Client: How can a binder grip a site that mixes exposed nonpolar patches with charged side chains and a flexible, acidic tail? My target is a bacterial single-stranded DNA-binding protein.

Target: MANDINRVTLVGRFTRDPEFKSINGTSLVNFSLANGRTYVSNGEKREESHFFDCEVWGKPADIIQQYCKKGKQIAIEGRLKQDTWETPEGKKASRIRIVVENFQLLGSKDDSSSGSSVSSSPASAGGNSYPSSPEYYNAAADGGDDDIPF

Starting two-helix minibinder: GPPFTDAQLERELERVYSNIREAMSRYYKKVFEIRAALGDSAEARAQLAELDRLYDEYMDRQMRRKDIIKELLRANAEYRERERRRAAQ

Backbone model:
């Protein structure tokens, strides 16, 4: 079999906190995304909601665990996978999942309620509130971090 | 005044998002290549561990850079609000 086209691209929001597992030292995150569609039918606005089961494997799964919780918006790209099995009663069963191959976290950092970095800067009382450390200047001006070492 | 304009910061932020997407794509490709060539051997596990280390280091830098750029954009917005209040006096 050749590599047939199998691509999914969508934007959605986590319906709940993602479920993290470690399987033989490999990270796995399972989650469900709510995807909404608004359209007009017979002159009236209508809404559809769809819920898609997704999985992320490996180090990218650690990013999902770290930065995503219920309500977080994410854009994903991946492929459909059909899992099939036989129940104890001998019946065929199947499900469709999205295997995520790339994603972009959407919205602000505050949307995720991430605990990876806590920066509670007190409000400036009329002074200049700009960060002035070399780290901040270099982060905005430094293109050297573009080189991927793998 | 602001050390960087919103336009400059937004361009850099897009560059960071592009770096993150490319790194994820390369990560999965490398995992596939290592397993296709070496299966579940001890050497495969060693190469995957090094890949994980390089990925983590690179991704930590990109995520920190993203956070800093967003903080600077927020500071620009606060600066504009303070200037609007001063001009209204």

Consultant: It has to cover nonpolar surface while satisfying the polar groups nearby. None of these binders has been made or tested, so all structures and outcomes are predictions.

Client: The binder's Tyr55, in helix 2, rests against target Lys59, Pro60 and Phe150. Is Tyr55 to Glu deleterious?

Consultant: Yes, severely, in the prediction. No reliable bound arrangement emerges, probably because a carboxylate suits this largely nonpolar patch poorly.

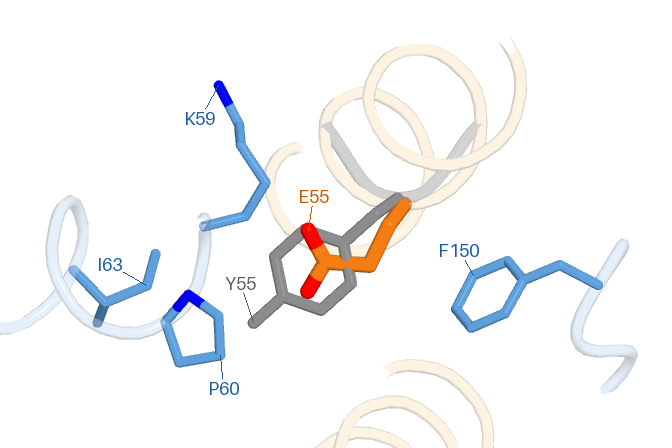
Tyr55 (gray) to Glu (orange), overlaid on the earlier pose, with target Lys59, Pro60, Ile63 and Phe150 in blue. In every panel, a dashed line is a polar contact in that particular model; a bond that most other predictions lack is treated as absent in the text.

Client: Glu22, in helix 1, lies against target Ile148. How does Glu22 to Gln fare?

Consultant: It is predicted to fare better, and becomes the best design so far. Gln22 only grazes Ile148, while binder Arg64 gains packing against target Glu135 and binder Lys70 loses its hydrogen bond to target Gly107. Removing negative charge beside the acidic tail may help.

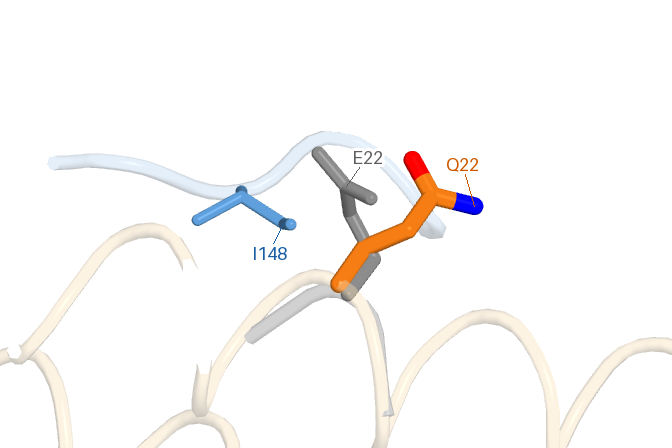
Glu22 to Gln, beside target Ile148.

Client: Tyr28, in helix 1, hydrogen-bonds to the target's Trp57 backbone and contacts its Pro60 and Glu101. What does Tyr28 to Phe do?

Consultant: It greatly impairs predicted binding, leaving no dependable complex. Only the hydroxyl is removed, suggesting that its hydrogen bond is an anchor.

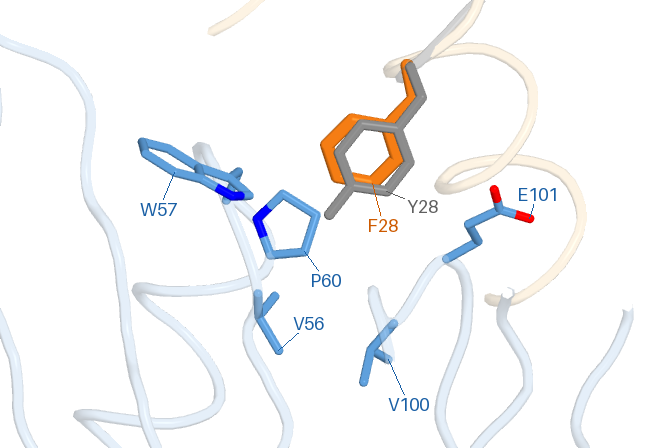
Tyr28 to Phe, overlaid near target Trp57, Pro60 and Glu101.

Client: Glu12, in helix 1, touches the like-charged target Asp142. Should Glu12 to Arg go forward?

Consultant: No, it seems to undermine modelled binding badly, and the binder's placement becomes uncertain. The contacts don't explain this, since arginine should complement aspartate.

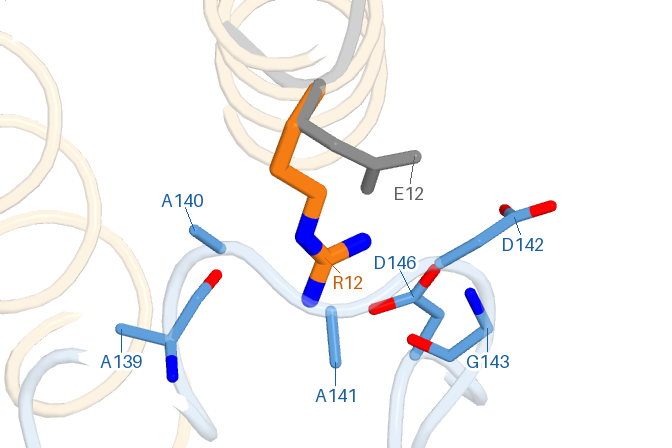
Glu12 to Arg, overlaid near target Asp142 and Asp146.

Client: Tyr17, in helix 1, leans on target Gln104, and Tyr28 bonds to target Trp57. Would binding be better or worse after Tyr17 to Arg plus Tyr28 to Phe?

Consultant: Far worse, by prediction, with no settled pose. The Tyr28 replacement is damaging alone, so the arginine's effect is unclear.

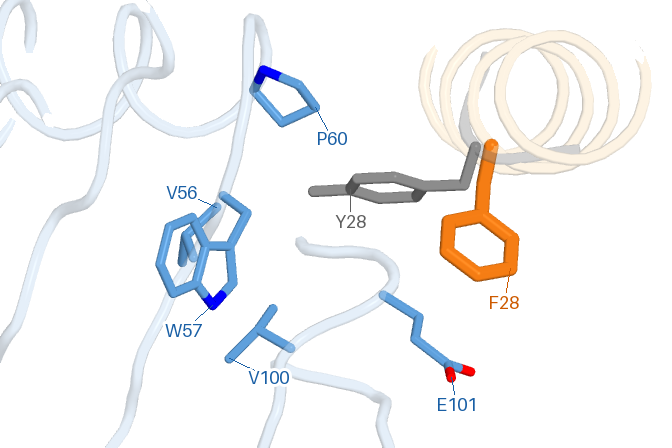
Tyr28 to Phe from the double mutant, overlaid near target Trp57 and Pro60.

Client: Glu78, in helix 2, just brushes target Ser129. True or false: the Glu78 to Asp mutant binds less tightly than the best design so far.

Consultant: True, much less tightly as computed, and without a clear docking position. So faint a contact hardly explains that, though aspartate's lower helix propensity might.

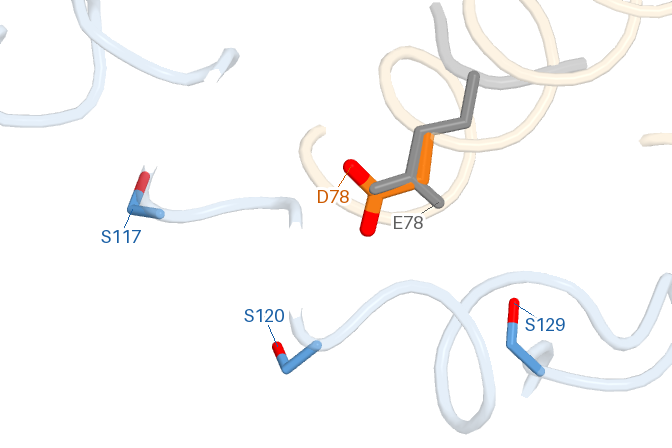
Glu78 to Asp, with target Ser117, Ser120 and Ser129.

Client: Gln22 grazes target Ile148. Tyr58, in helix 2, hydrogen-bonds to the target's Asp146 backbone and lies along Asp146 through Pro149. Is Gln22 to Glu with Tyr58 to Phe deleterious?

Consultant: Yes, strongly, and the predicted complex is unreliable. The mutant undoes an earlier gain and removes a bonding hydroxyl. Both may contribute, but the hydroxyl's share isn't isolated.

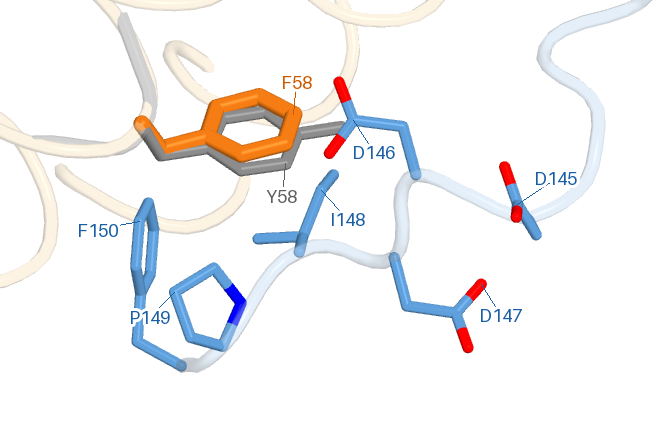
Tyr58 to Phe, beside target Asp145 through Phe150.

Client: How does Tyr17 to Phe fare, at that contact with target Gln104?

Consultant: Far worse in the modelling, which finds no convincing fit. The hydroxyl may matter, although the packing contact doesn't reveal why.

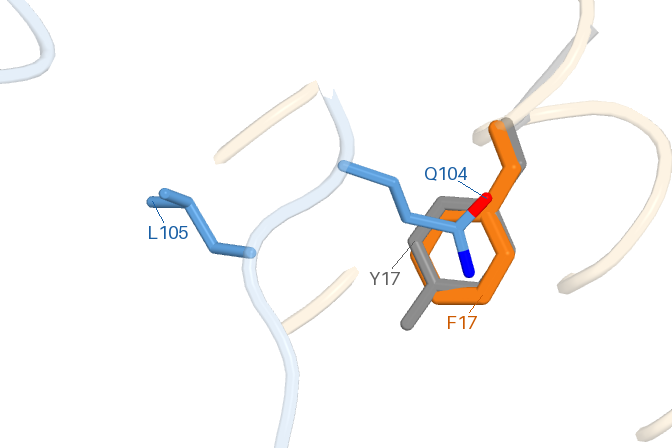
Tyr17 to Phe, overlaid near target Gln104 and Leu105.

Client: Arg65, in helix 2, forms a salt bridge with target Asp146. Explain what Arg65 to His does.

Consultant: It sharply impairs expected binding, and the pose is unresolved. Histidine, shorter and mostly neutral, probably cannot maintain the bridge.

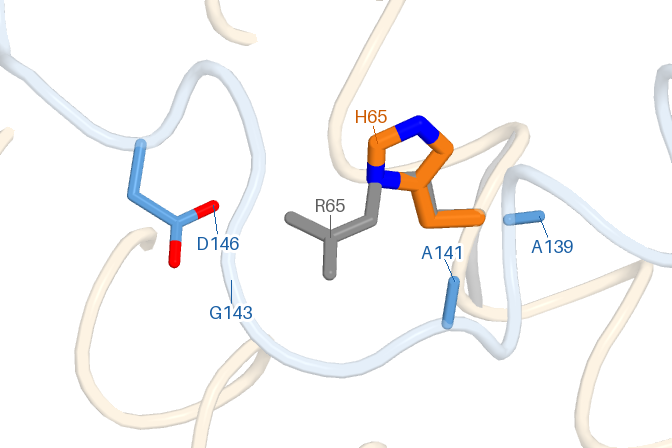
Arg65 to His, overlaid near target Ala139 and Asp146.

Client: Tyr55 now contacts target Lys59, Pro60, Ile63 and Phe150. Should Tyr55 to Phe go forward?

Consultant: Yes, it seems to boost predicted binding, and joins Gln22 in the best design so far. The ring keeps those contacts, and binder Lys70 regains its bond to the target's Gly107 backbone. This patch apparently favors a ring with no hydroxyl to desolvate.

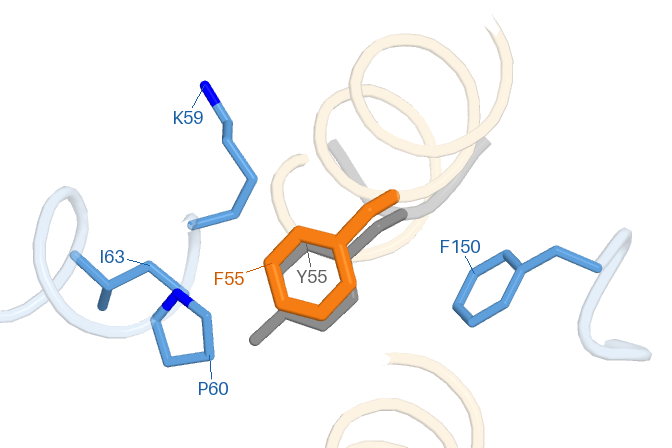
Tyr55 to Phe, among target Lys59, Pro60, Ile63 and Phe150.

Client: Arg21, in helix 1, pairs with target Glu77 and bonds through its backbone to target Asn102. Better or worse after Arg21 to Pro?

Consultant: Much worse, apparently, with no trustworthy complex predicted. Proline cannot form the salt bridge and probably distorts the helix.

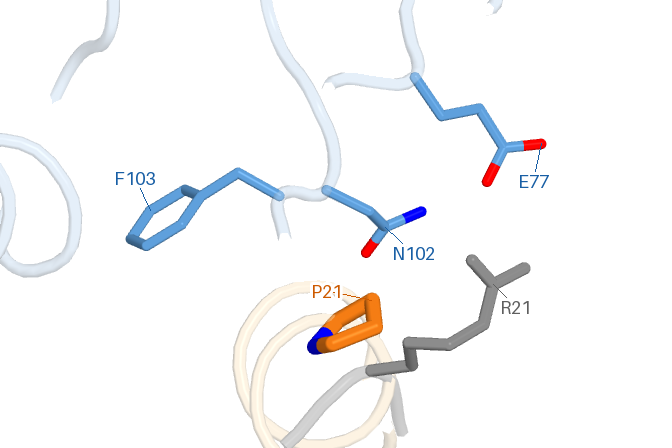
Arg21 to Pro, with target Glu77, Asn102 and Phe103.

Client: Pro2, in the binder's opening loop, touches target Tyr130, while Phe55 covers the patch around target Pro60. True or false: Pro2 to Ala with Phe55 to Leu weakens binding.

Consultant: True, the computed loss is large and the binding mode uncertain. Leucine may fill the patch less well than a ring, but either replacement could be responsible.

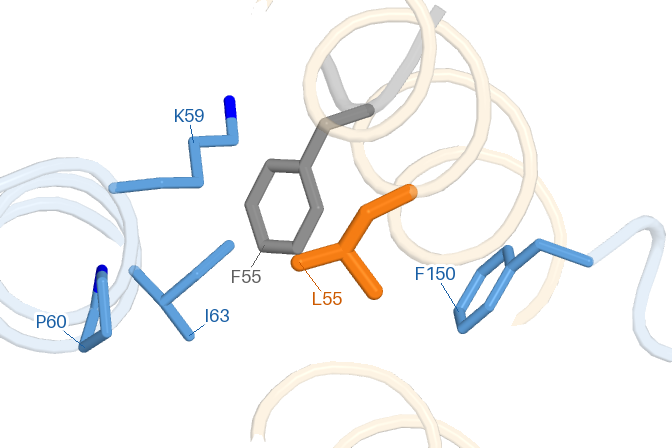
Phe55 to Leu, among target Lys59, Pro60, Ile63 and Phe150.

Client: In helix 2, Leu54 meets target Pro149 and Phe150, and Arg82 skims target Gly127 and Asn128. Is Leu54 to Ser with Arg82 to Ala deleterious?

Consultant: No, it is predicted to be roughly neutral, and isn't kept. Ser54 only brushes the same partners, Ala82 grazes target Gly126, and binder Arg65 gains a hydrogen bond to the target's Ala139 backbone. The old contacts may be dispensable, or that bond may compensate.

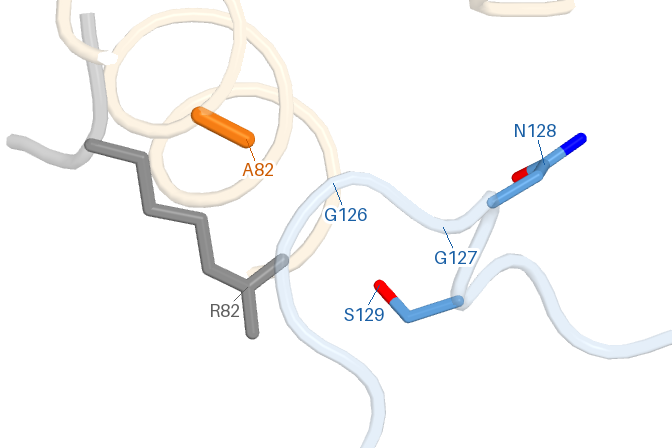
Arg82 to Ala, beside target Gly126 through Ser129.

Client: Tyr27, in helix 1, covers target Gly58, Lys59 and Pro60 and hydrogen-bonds to that lysine's backbone. How does Tyr27 to Gln fare?

Consultant: It is expected to fare far worse, with no well-defined pose. Glutamine can hydrogen-bond, but presumably cannot replace the ring's broad surface.

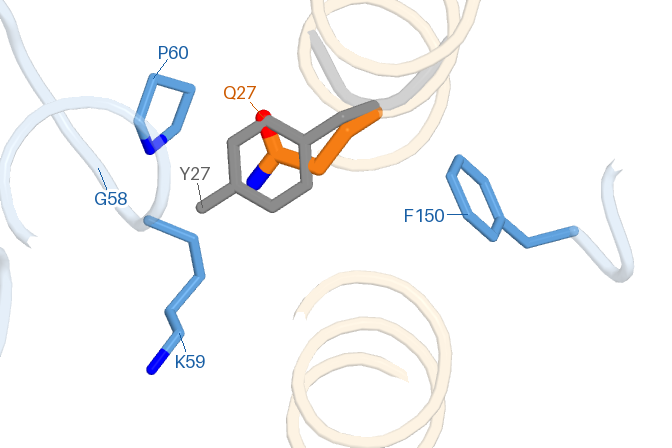
Tyr27 to Gln, overlaid near target Gly58, Lys59 and Pro60.

Client: Asn19, in helix 1, lightly touches target Asp146 and Ile148. What does Asn19 to His do?

Consultant: It leaves predicted binding about unchanged, so Asn19 stays. Histidine skims those residues and target Gly143, suggesting a peripheral position. Binder Arg21 loses its bridge to target Glu77, so that pairing may be nonessential.

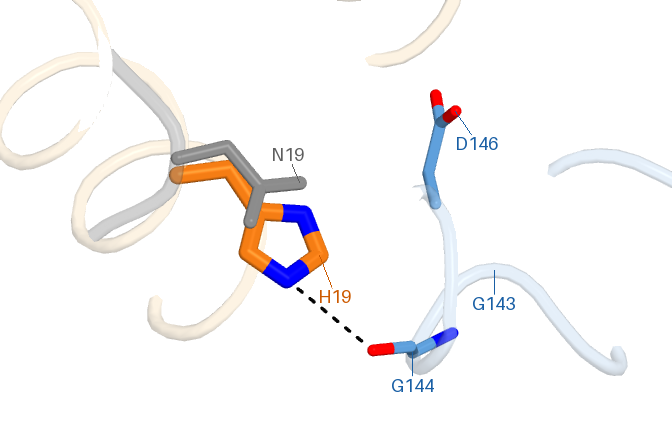
Asn19 to His, near target Gly143, Gly144 and Asp146.

Client: Arg35, in helix 1, has no persistent target contact. Glu71, in helix 2, packs against and hydrogen-bonds to target Tyr136. Should Arg35 to Asn with Glu71 to Arg go forward?

Consultant: Yes, the pair seems to boost modelled binding, giving the best design so far. Asn35 also lacks a steady partner, and Arg71 just grazes target Pro131 and Tyr136. Binder Ala75 gains contact with target Ser129, while binder Ile68 and Leu72 lose packing against target Glu135 and Tyr136, respectively. These contacts don't clearly explain the gain. Positive charge near the acidic tail may help, but neither replacement can be credited alone.

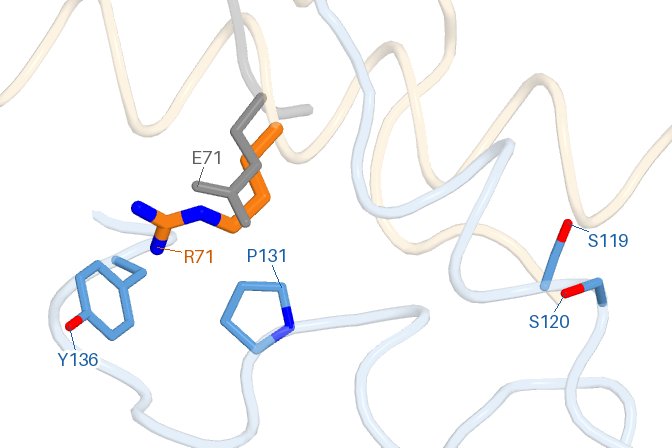
Glu71 to Arg, near target Pro131 and Tyr136.

Client: Tyr28 still bonds to target Trp57, and Lys70, in helix 2, now forms a salt bridge with target Asp111. Better or worse after Tyr28 to Met with Lys70 to His?

Consultant: Far worse, and the prediction cannot place the binder reliably. Both polar links are probably lost, which fits Tyr28's earlier sensitivity without separating the two effects.

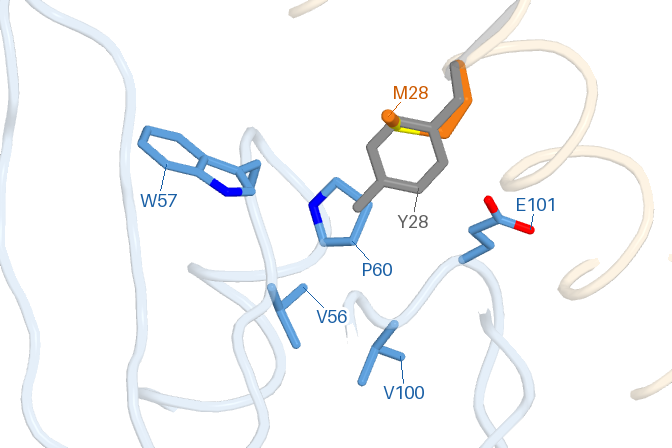
Tyr28 to Met, overlaid near target Trp57, Pro60 and Glu101.

Client: Which design is best overall?

Consultant: The one carrying Glu22 to Gln, Arg35 to Asn, Tyr55 to Phe and Glu71 to Arg. It is predicted to bind far better than the start, with a confidently modelled interface.

Final design: GPPFTDAQLERELERVYSNIRQAMSRYYKKVFEINAALGDSAEARAQLAELDRLFDEYMDRQMRRKDIIKRLLRANAEYRERERRRAAQ

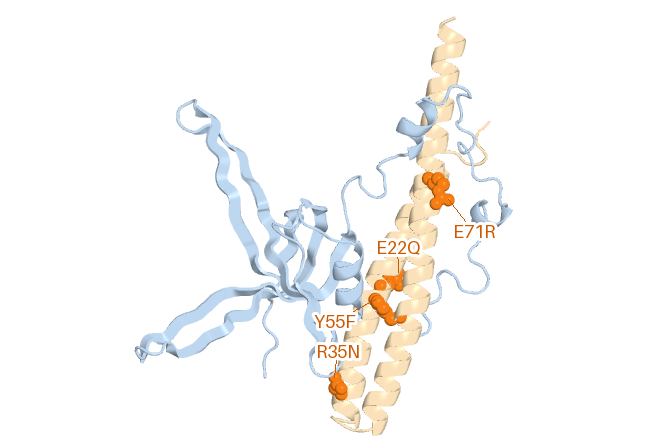
The final complex, with the target pale blue, the binder pale orange and the replaced side chains as orange spheres.

Client: So what does this target want from a binder?

Consultant: The predictions favor aromatic rings around target Pro60: phenylalanine at binder position 55, where the ring only packs, and tyrosines at 27 and 28, which also bond to the target's backbone. They favor keeping binder Tyr17 against target Gln104, and holding the acidic tail with binder Arg65 and probably Tyr58. Neutral glutamine is preferred to glutamate at 22, and Asn35 with Arg71 is favored as a pair.

Binder positions 19, 54 and 82 look more tolerant. The predictions disfavor an acid at 55, proline at 21, and removing the hydroxyl at 17 or 28. They also disfavor arginine at 12 and aspartate at 78, so even a plausible charge match or a conservative replacement needs checking.